The target was bacterial peptide deformylase.

Target sequence: MTKLKIETGTKNPILRAKSKPVKKFDAALRKFVKDMREAMMKEEGLGIAAPQVGKNIRAFIVVMDYNKKSERILAMINPEIVTKSEEMEEGEEGCLSLPGKFAKVMRHKEITVEFFDLDCVRQVLNLRNLNARVVQHENDHIEGVLFVDRLAEGAIIEEIDVKRKKGDKDGEKRI

Starting minibinder: MRFKLSLENEDFTRLLREIVEEMNAEGEYEKAYSLLAKNLSKAKNEPVAFIIRARMQRVEAAMLQ

Here is the predicted structure of the unmutated complex.
Amino acid sequence: MTKLKIETGTKNPILRAKSKPVKKFDAALRKFVKDMREAMMKEEGLGIAAPQVGKNIRAFIVVMDYNKKSERILAMINPEIVTKSEEMEEGEEGCLSLPGKFAKVMRHKEITVEFFDLDCVRQVLNLRNLNARVVQHENDHIEGVLFVDRLAEGAIIEEIDVKRKKGDKDGEKRI
Amino acid sequence: MRFKLSLENEDFTRLLREIVEEMNAEGEYEKAYSLLAKNLSKAKNEPVAFIIRARMQRVEAAMLQ
Repeated sequence: MTKLKIETGTKNPILRAKSKPVKKFDAALRKFVKDMREAMMKEEGLGIAAPQVGKNIRAFIVVMDYNKKSERILAMINPEIVTKSEEMEEGEEGCLSLPGKFAKVMRHKEITVEFFDLDCVRQVLNLRNLNARVVQHENDHIEGVLFVDRLAEGAIIEEIDVKRKKGDKDGEKRI
Repeated sequence: MRFKLSLENEDFTRLLREIVEEMNAEGEYEKAYSLLAKNLSKAKNEPVAFIIRARMQRVEAAMLQ
């Protein structure tokens, strides 16, 4: 099982802090990113940002090209969204740090993101639709912003009961 | 970021997770993987398929340890 725990709550100071740039691209960073990826996979997320696992650094992991042959998992270090389309797109979002909460959020339909990979090589991607949405969502985390701060006009936060994740049962002994 | 699922799909993926976790706890990793693969082949909902694939990757990693 992963060692990293998910930080939760809209008032959690770790989730609300602005994250600081990564300065050392070393083995510790690689291990942390590996552990973060494992946490994302365990929680079955499309993305996870370092603040969500208790570390206020500018790093996150995203699943790109979901359910296509080109599907891949990318780590984005010190990312920067350098262009944003005027066209916006409404879409449903949920967050591993706000379990059971979902809402419609407006995001830029297309973005260009610049970032460094784990080898400290600069990368540039033009993203649209779901890919753009996931990166904007994770980038908000490193700015201390949660999706509930960006509700579409008239959107309502829906609550779904997901608090029971692992067979929790009251008071009974198991064999 | 995560997907929103319908209540029916939430119940389904939760039950499937519990069955797979029981198999993993008993060391039945190949059985867990096979069960997930069968359910993946029948999944019509893309978020459900993503969840099943994520679980298959975790089971596969456990088999290699």

All structures and binding outcomes described here were predicted, and none rests on an experimental measurement.

## Step 1: position 4

Changing binder lysine 4 to asparagine lowered predicted affinity relative to the starting design, which remained the reference. The lysine had rested against target Glu92, Phe102 and Ile160 and formed a salt bridge with Glu158. The variant could not be placed reliably, but a short, neutral amide probably could not replace that charge pairing.

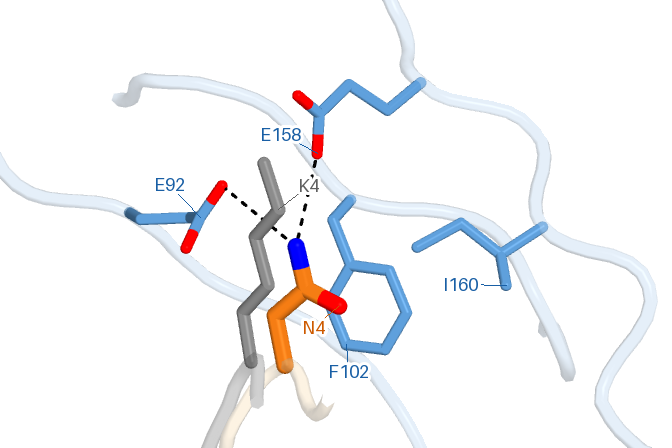
Binder lysine 4 (gray) to asparagine (orange), with target Glu92, Phe102, Glu158 and Ile160 (blue). The close-ups each come from a single predicted structure, whose polar contacts are dashed; the discussion ignores those that don't recur across predictions.

## Step 2: position 54

Alanine 54 to threonine, in the binder's third helix, was predicted to improve binding. Alanine had only grazed target Met41, whereas threonine lay against both Met41 and Glu44, suggesting that the larger side chain filled a gap. This variant became the reference.

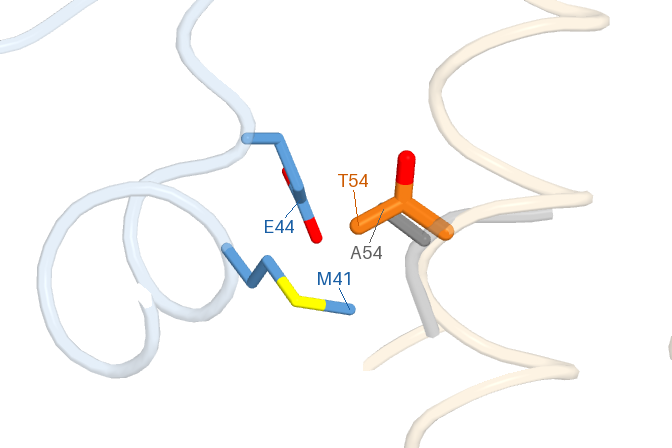
Alanine 54 to threonine, with target Met41 and Glu44.

## Step 3: position 4

Lysine 4 to valine came out behind the reference in the prediction. Valine still touched target Glu92 and Phe102 and added Glu93, while binder Leu7 took over the contact with target Ile160. The salt bridge to target Glu158 disappeared, however, so nonpolar contact seemed a poor exchange for positive charge.

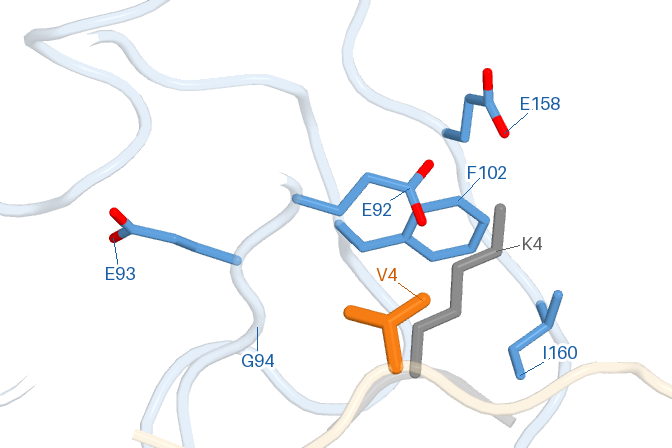
Lysine 4 to valine, with target Glu92, Glu93, Phe102 and Glu158.

## Step 4: position 17

Predicted affinity fell sharply on changing arginine 17 to threonine in the binder's first helix. The arginine had no persistent target contact, and the variant's placement was uncertain, so the contacts left this loss unexplained.

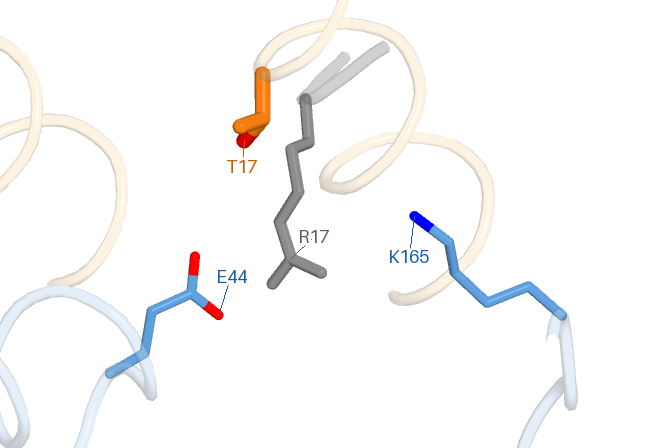
Arginine 17 to threonine, with target Glu44 and Lys165.

## Step 5: position 1

Methionine 1 to threonine was predicted to impair binding severely. The binder's terminal methionine had nestled among target Glu93, Arg133, Val134 and His137, its backbone hydrogen-bonded to Leu46, Gly47 and Glu138. No dependable pose emerged for the variant; the short, branched threonine may have been unable to fill this pocket.

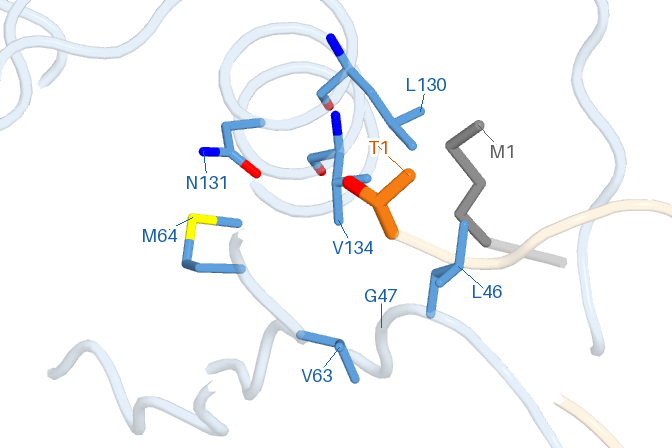
Methionine 1 to threonine, overlaid on the reference pose, with target Leu46, Gly47 and Val134.

## Step 6: position 55

Arginine 55 to leucine left predicted affinity essentially unchanged and was not retained. Close contact and a salt bridge between this third-helix residue and target Glu44 gave way to a glancing touch. The ion pair apparently contributed little net benefit.

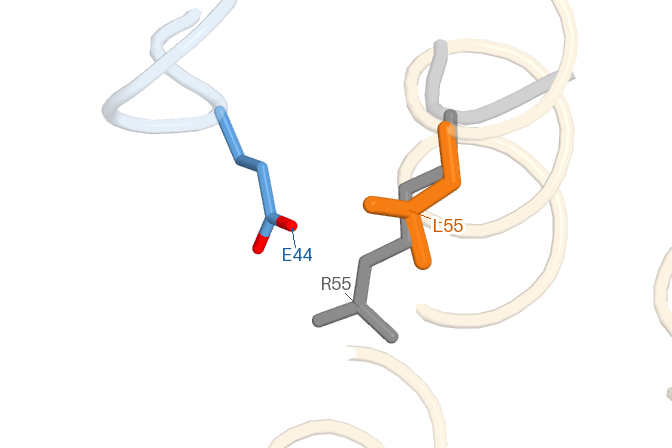
Arginine 55 to leucine, with target Glu44.

## Step 7: position 11

With aspartate 11 changed to isoleucine, predicted affinity rose. This first-helix position had lacked a steady partner, and isoleucine only brushed target Val162. Elsewhere, binder Phe3 gained contact with target Leu130, and binder Arg14 with target Val162, so the benefit may have come indirectly from better seating. The substitution joined Thr54 in the reference.

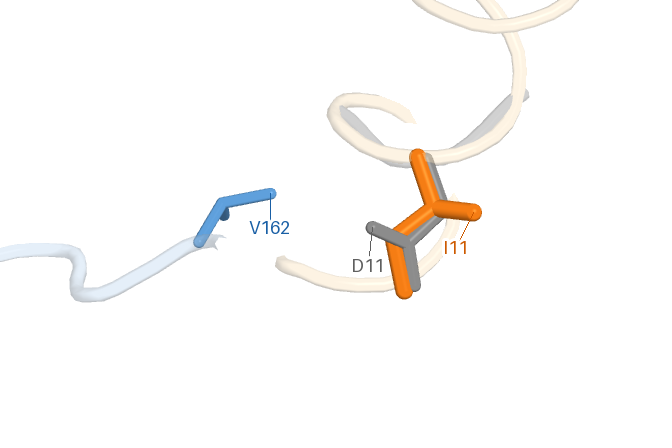
Aspartate 11 to isoleucine, with target Val162.

## Step 8: position 3

Phenylalanine 3 to leucine came out level in the prediction, and the reference stood. Leucine preserved the contacts with target Leu46 and Tyr66 but did not reach Leu130. A smaller hydrophobic side chain thus appeared adequate at this point in the binder's N-terminal loop.

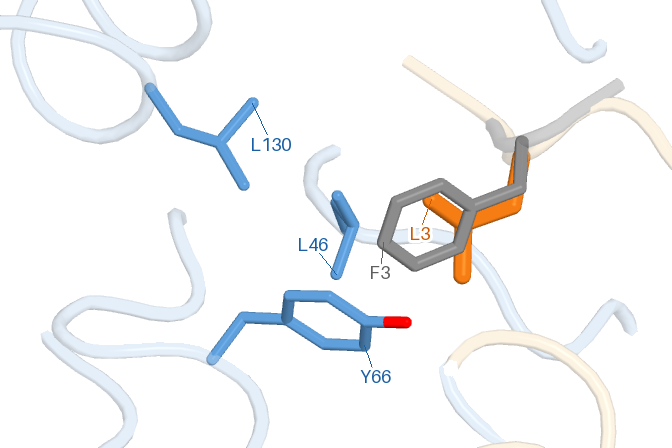
Phenylalanine 3 to leucine, with target Leu46, Tyr66 and Leu130.

## Step 9: position 1

Methionine 1 to tyrosine made no appreciable difference to predicted affinity, so methionine stayed. Tyrosine kept the pocket contacts and backbone hydrogen bonds, leaned on target Leu46 and Leu130, and hydrogen-bonded to the Glu92 backbone. These gains may have been offset as binder Phe3 parted from target Leu130 and binder Thr54 from target Glu44.

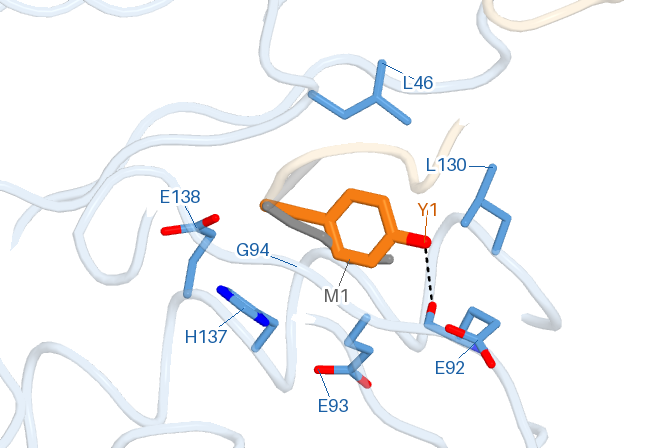
Methionine 1 to tyrosine, with target Leu46, Glu92, Leu130 and His137.

## Step 10: position 10

Predicted affinity held steady after the change of glutamate 10 to alanine, which was not carried forward. Either residue lay against target Val162, suggesting that the carboxylate was dispensable at this first-helix site.

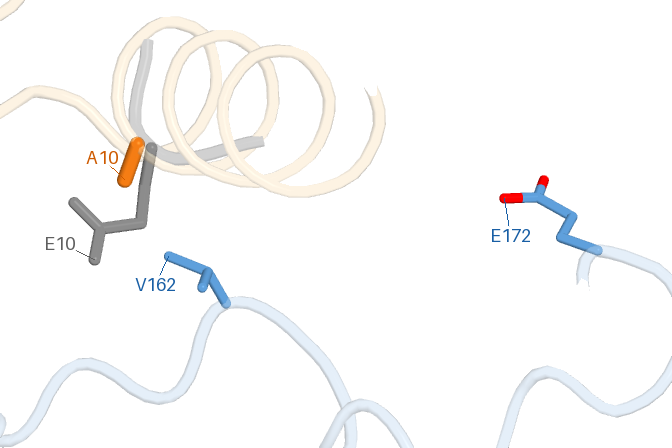
Glutamate 10 to alanine, with target Val162 and Glu172.

## Step 11: position 51

Isoleucine 51 to histidine gave much lower predicted affinity. Histidine maintained isoleucine's contact with target Glu44 and even added a hydrogen bond to it, although binder Arg14 lost touch with target Val162. The local contacts did not explain the drop; possibly the polar ring fitted less well than an aliphatic side chain.

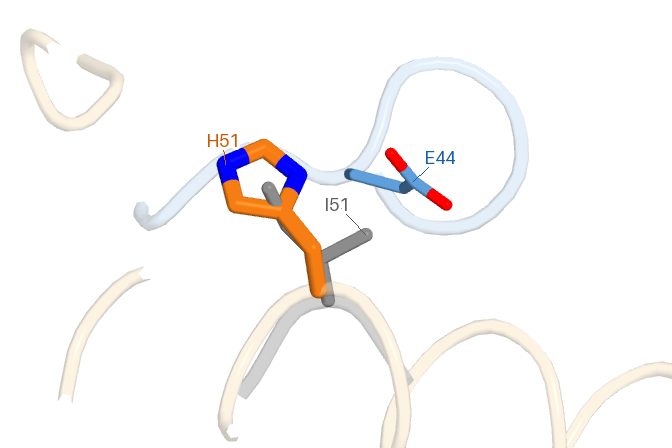
Isoleucine 51 to histidine, with target Glu44.

## Step 12: position 58

Arginine 58 to leucine gave much higher predicted affinity. Both residues pressed against target Met41 and Lys42 from the third helix, but leucine plausibly suited the methionine better and avoided placing positive charge beside the lysine. Contacts also shifted elsewhere: binder Lys4, Asn9 and Ile11 engaged target Glu92, Arg174 and Gly167, respectively, while others lapsed, including binder Thr54 with target Glu44. Leu58 entered the reference alongside Ile11 and Thr54.

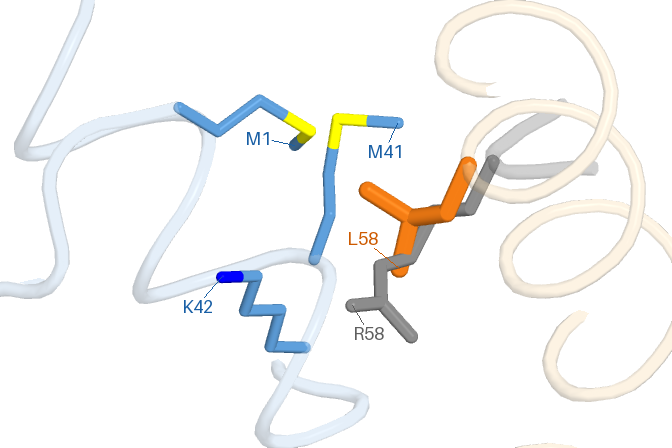
Arginine 58 to leucine, with the target's Met1, Met41 and Lys42.

## Step 13: position 1

Methionine 1 to glutamate came out far behind the new reference in the prediction. The backbone hydrogen bonds survived, and others formed with target Gly94 and His137, but the carboxylate sat close to target Glu93. Repulsion and the cost of burying a charge probably outweighed the added bonds.

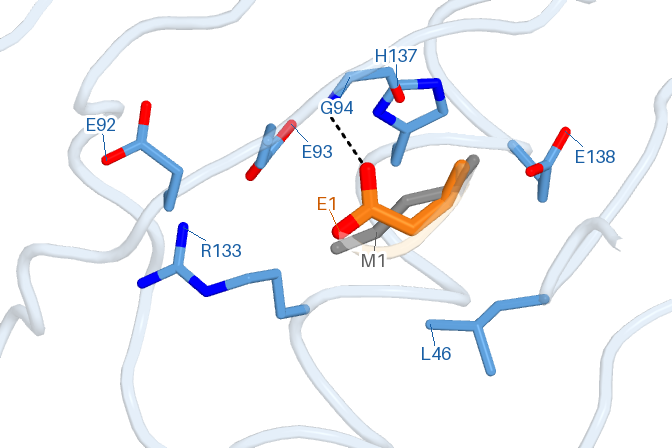
Methionine 1 to glutamate, with target Glu93, Gly94 and His137.

## Step 14: position 2

Changing arginine 2 to phenylalanine made predicted affinity fall steeply. Like arginine, phenylalanine bonded through its backbone to target Gly94 and lay along Cys95, Leu96 and Phe102. The binder's first helix, however, lost contacts with target Gly167 and Arg174. Arginine's charge or reach may have mattered, although its own contacts did not show how.

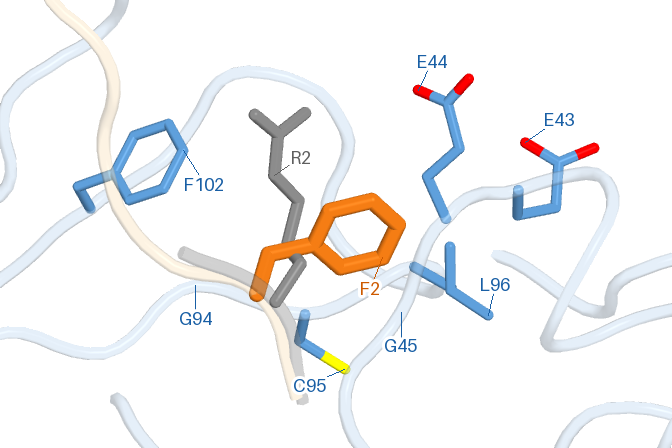
Arginine 2 to phenylalanine, with target Gly94, Cys95, Leu96 and Phe102.

## Step 15: position 2

Arginine 2 to histidine was predicted to impair binding greatly. Histidine kept arginine's neighbours and added a hydrogen bond to the target Cys95 backbone, but binder Lys4 and Asn9 lost their respective polar links to target Glu92 and Arg174. A shorter, mostly neutral ring seemingly could not stand in for arginine.

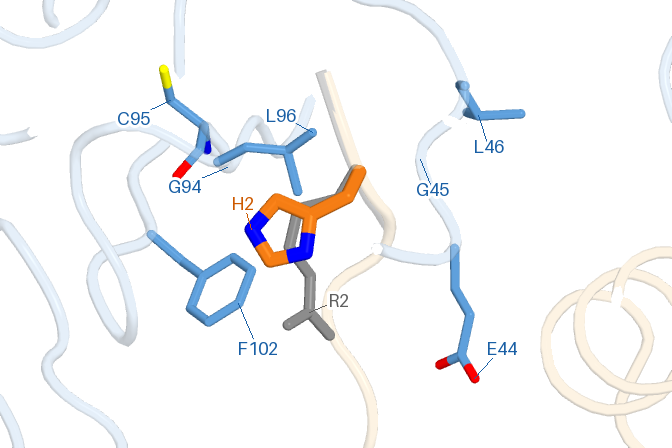
Arginine 2 to histidine, with target Gly94, Cys95, Leu96 and Phe102.

## Step 16: position 51

For isoleucine 51 to arginine, predicted affinity was far lower. Arginine added a salt bridge to the existing contact with target Glu44, yet binder Arg2 left target Phe102 and binder Lys4 lost its pairing with target Glu92. As with histidine at this site, a larger polar residue may have unsettled the wider interface despite bonding locally.

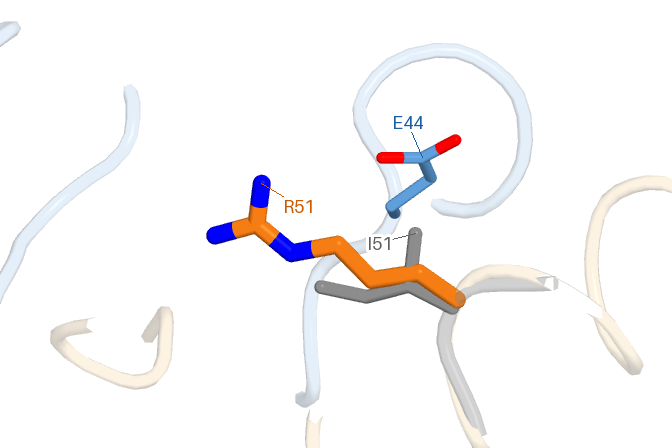
Isoleucine 51 to arginine, with target Glu44.

## Step 17: position 15

Leucine 15 to arginine roughly tied with the reference in the prediction and was not adopted. Leucine, in the first helix, had rested on target Asp168, Gly171 and Glu172; arginine instead touched Ile175 and formed a salt bridge with Glu172. The new interactions appeared to balance those given up.

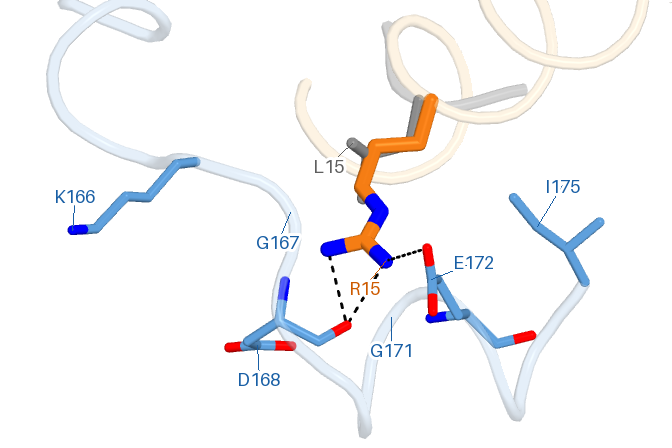
Leucine 15 to arginine, with target Asp168, Gly171, Glu172 and Ile175.

## Step 18: position 2

Arginine 2 to alanine produced a large fall in predicted affinity. Alanine retained the backbone bond to target Gly94 and the contact with Cys95 but fell short of Leu96 and Phe102. Backbone pairing alone seemed insufficient, consistent with a need for a long, positive side chain.

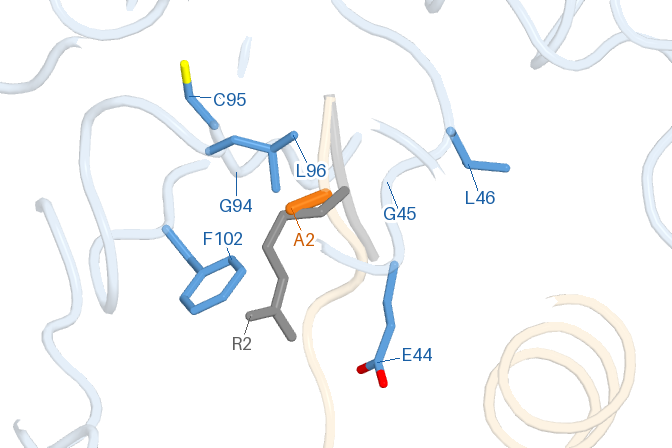
Arginine 2 to alanine, with target Gly94, Cys95, Leu96 and Phe102.

## Step 19: position 1

Methionine 1 to arginine came out far behind in the prediction. The backbone stayed anchored and a hydrogen bond formed to the target Glu92 backbone, but the new charge lay near target Arg133, and binder Arg2 lost packing against target Gly94 and Cys95. Bordered by both acidic and basic residues, the pocket appeared to disfavor either charge.

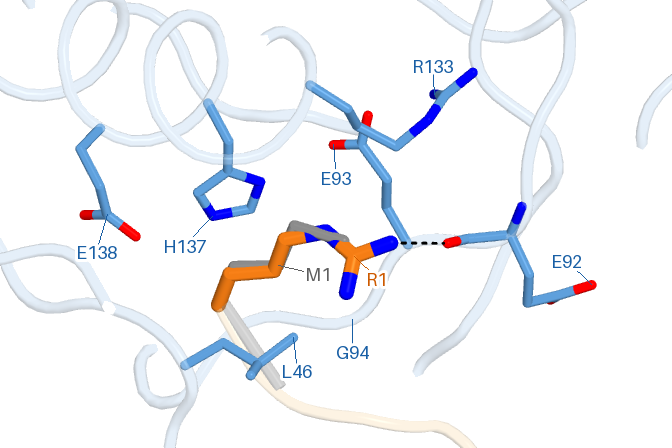
Methionine 1 to arginine, with target Glu92, Glu93, Gly94 and Arg133.

## What the predictions favored

The best design was the reference established in step 12, combining aspartate 11 to isoleucine, alanine 54 to threonine and arginine 58 to leucine. Its predicted affinity was far higher than that of the starting design, and its interface was modelled with confidence.

Final sequence: MRFKLSLENEIFTRLLREIVEEMNAEGEYEKAYSLLAKNLSKAKNEPVAFIIRTRMQLVEAAMLQ

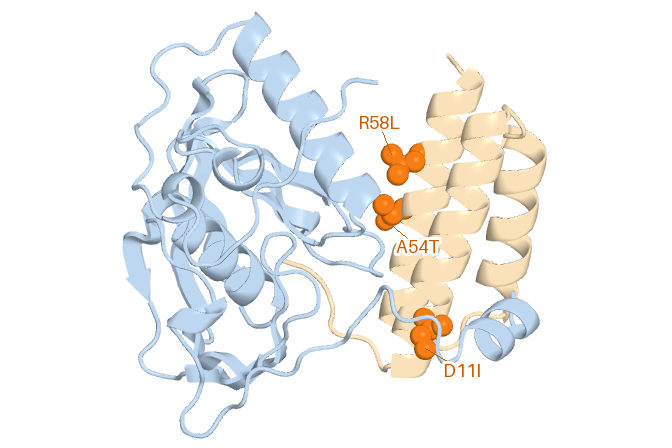
The final complex, with the target pale blue, the binder pale orange and side chains differing from the start as orange spheres.

The predictions favored a binder whose N-terminal loop paired its backbone with target Leu46, Gly47 and Gly94. Binder position 1 called for a large, uncharged side chain, methionine or tyrosine, and position 2 for arginine over either ring tested or alanine. Position 3 accepted hydrophobic phenylalanine or leucine, while position 4 did best with lysine, which could pair with target Glu92 and Glu158.

In the binder's third helix, modest uncharged side chains were preferred opposite target Met41, Lys42 and Glu44: isoleucine at 51, threonine at 54 and leucine at 58. In the first helix, isoleucine was favored at 11 and arginine at 17, the latter forming a salt bridge with target Glu44 in the final model. Binder positions 10, 15 and 55 tolerated the substitutions tried. The changes to avoid, according to the predictions, were a small or charged residue at position 1, loss of the basic side chains at 2, 4 or 17, and a bulky polar residue at 51, even one offering a new hydrogen bond or salt bridge.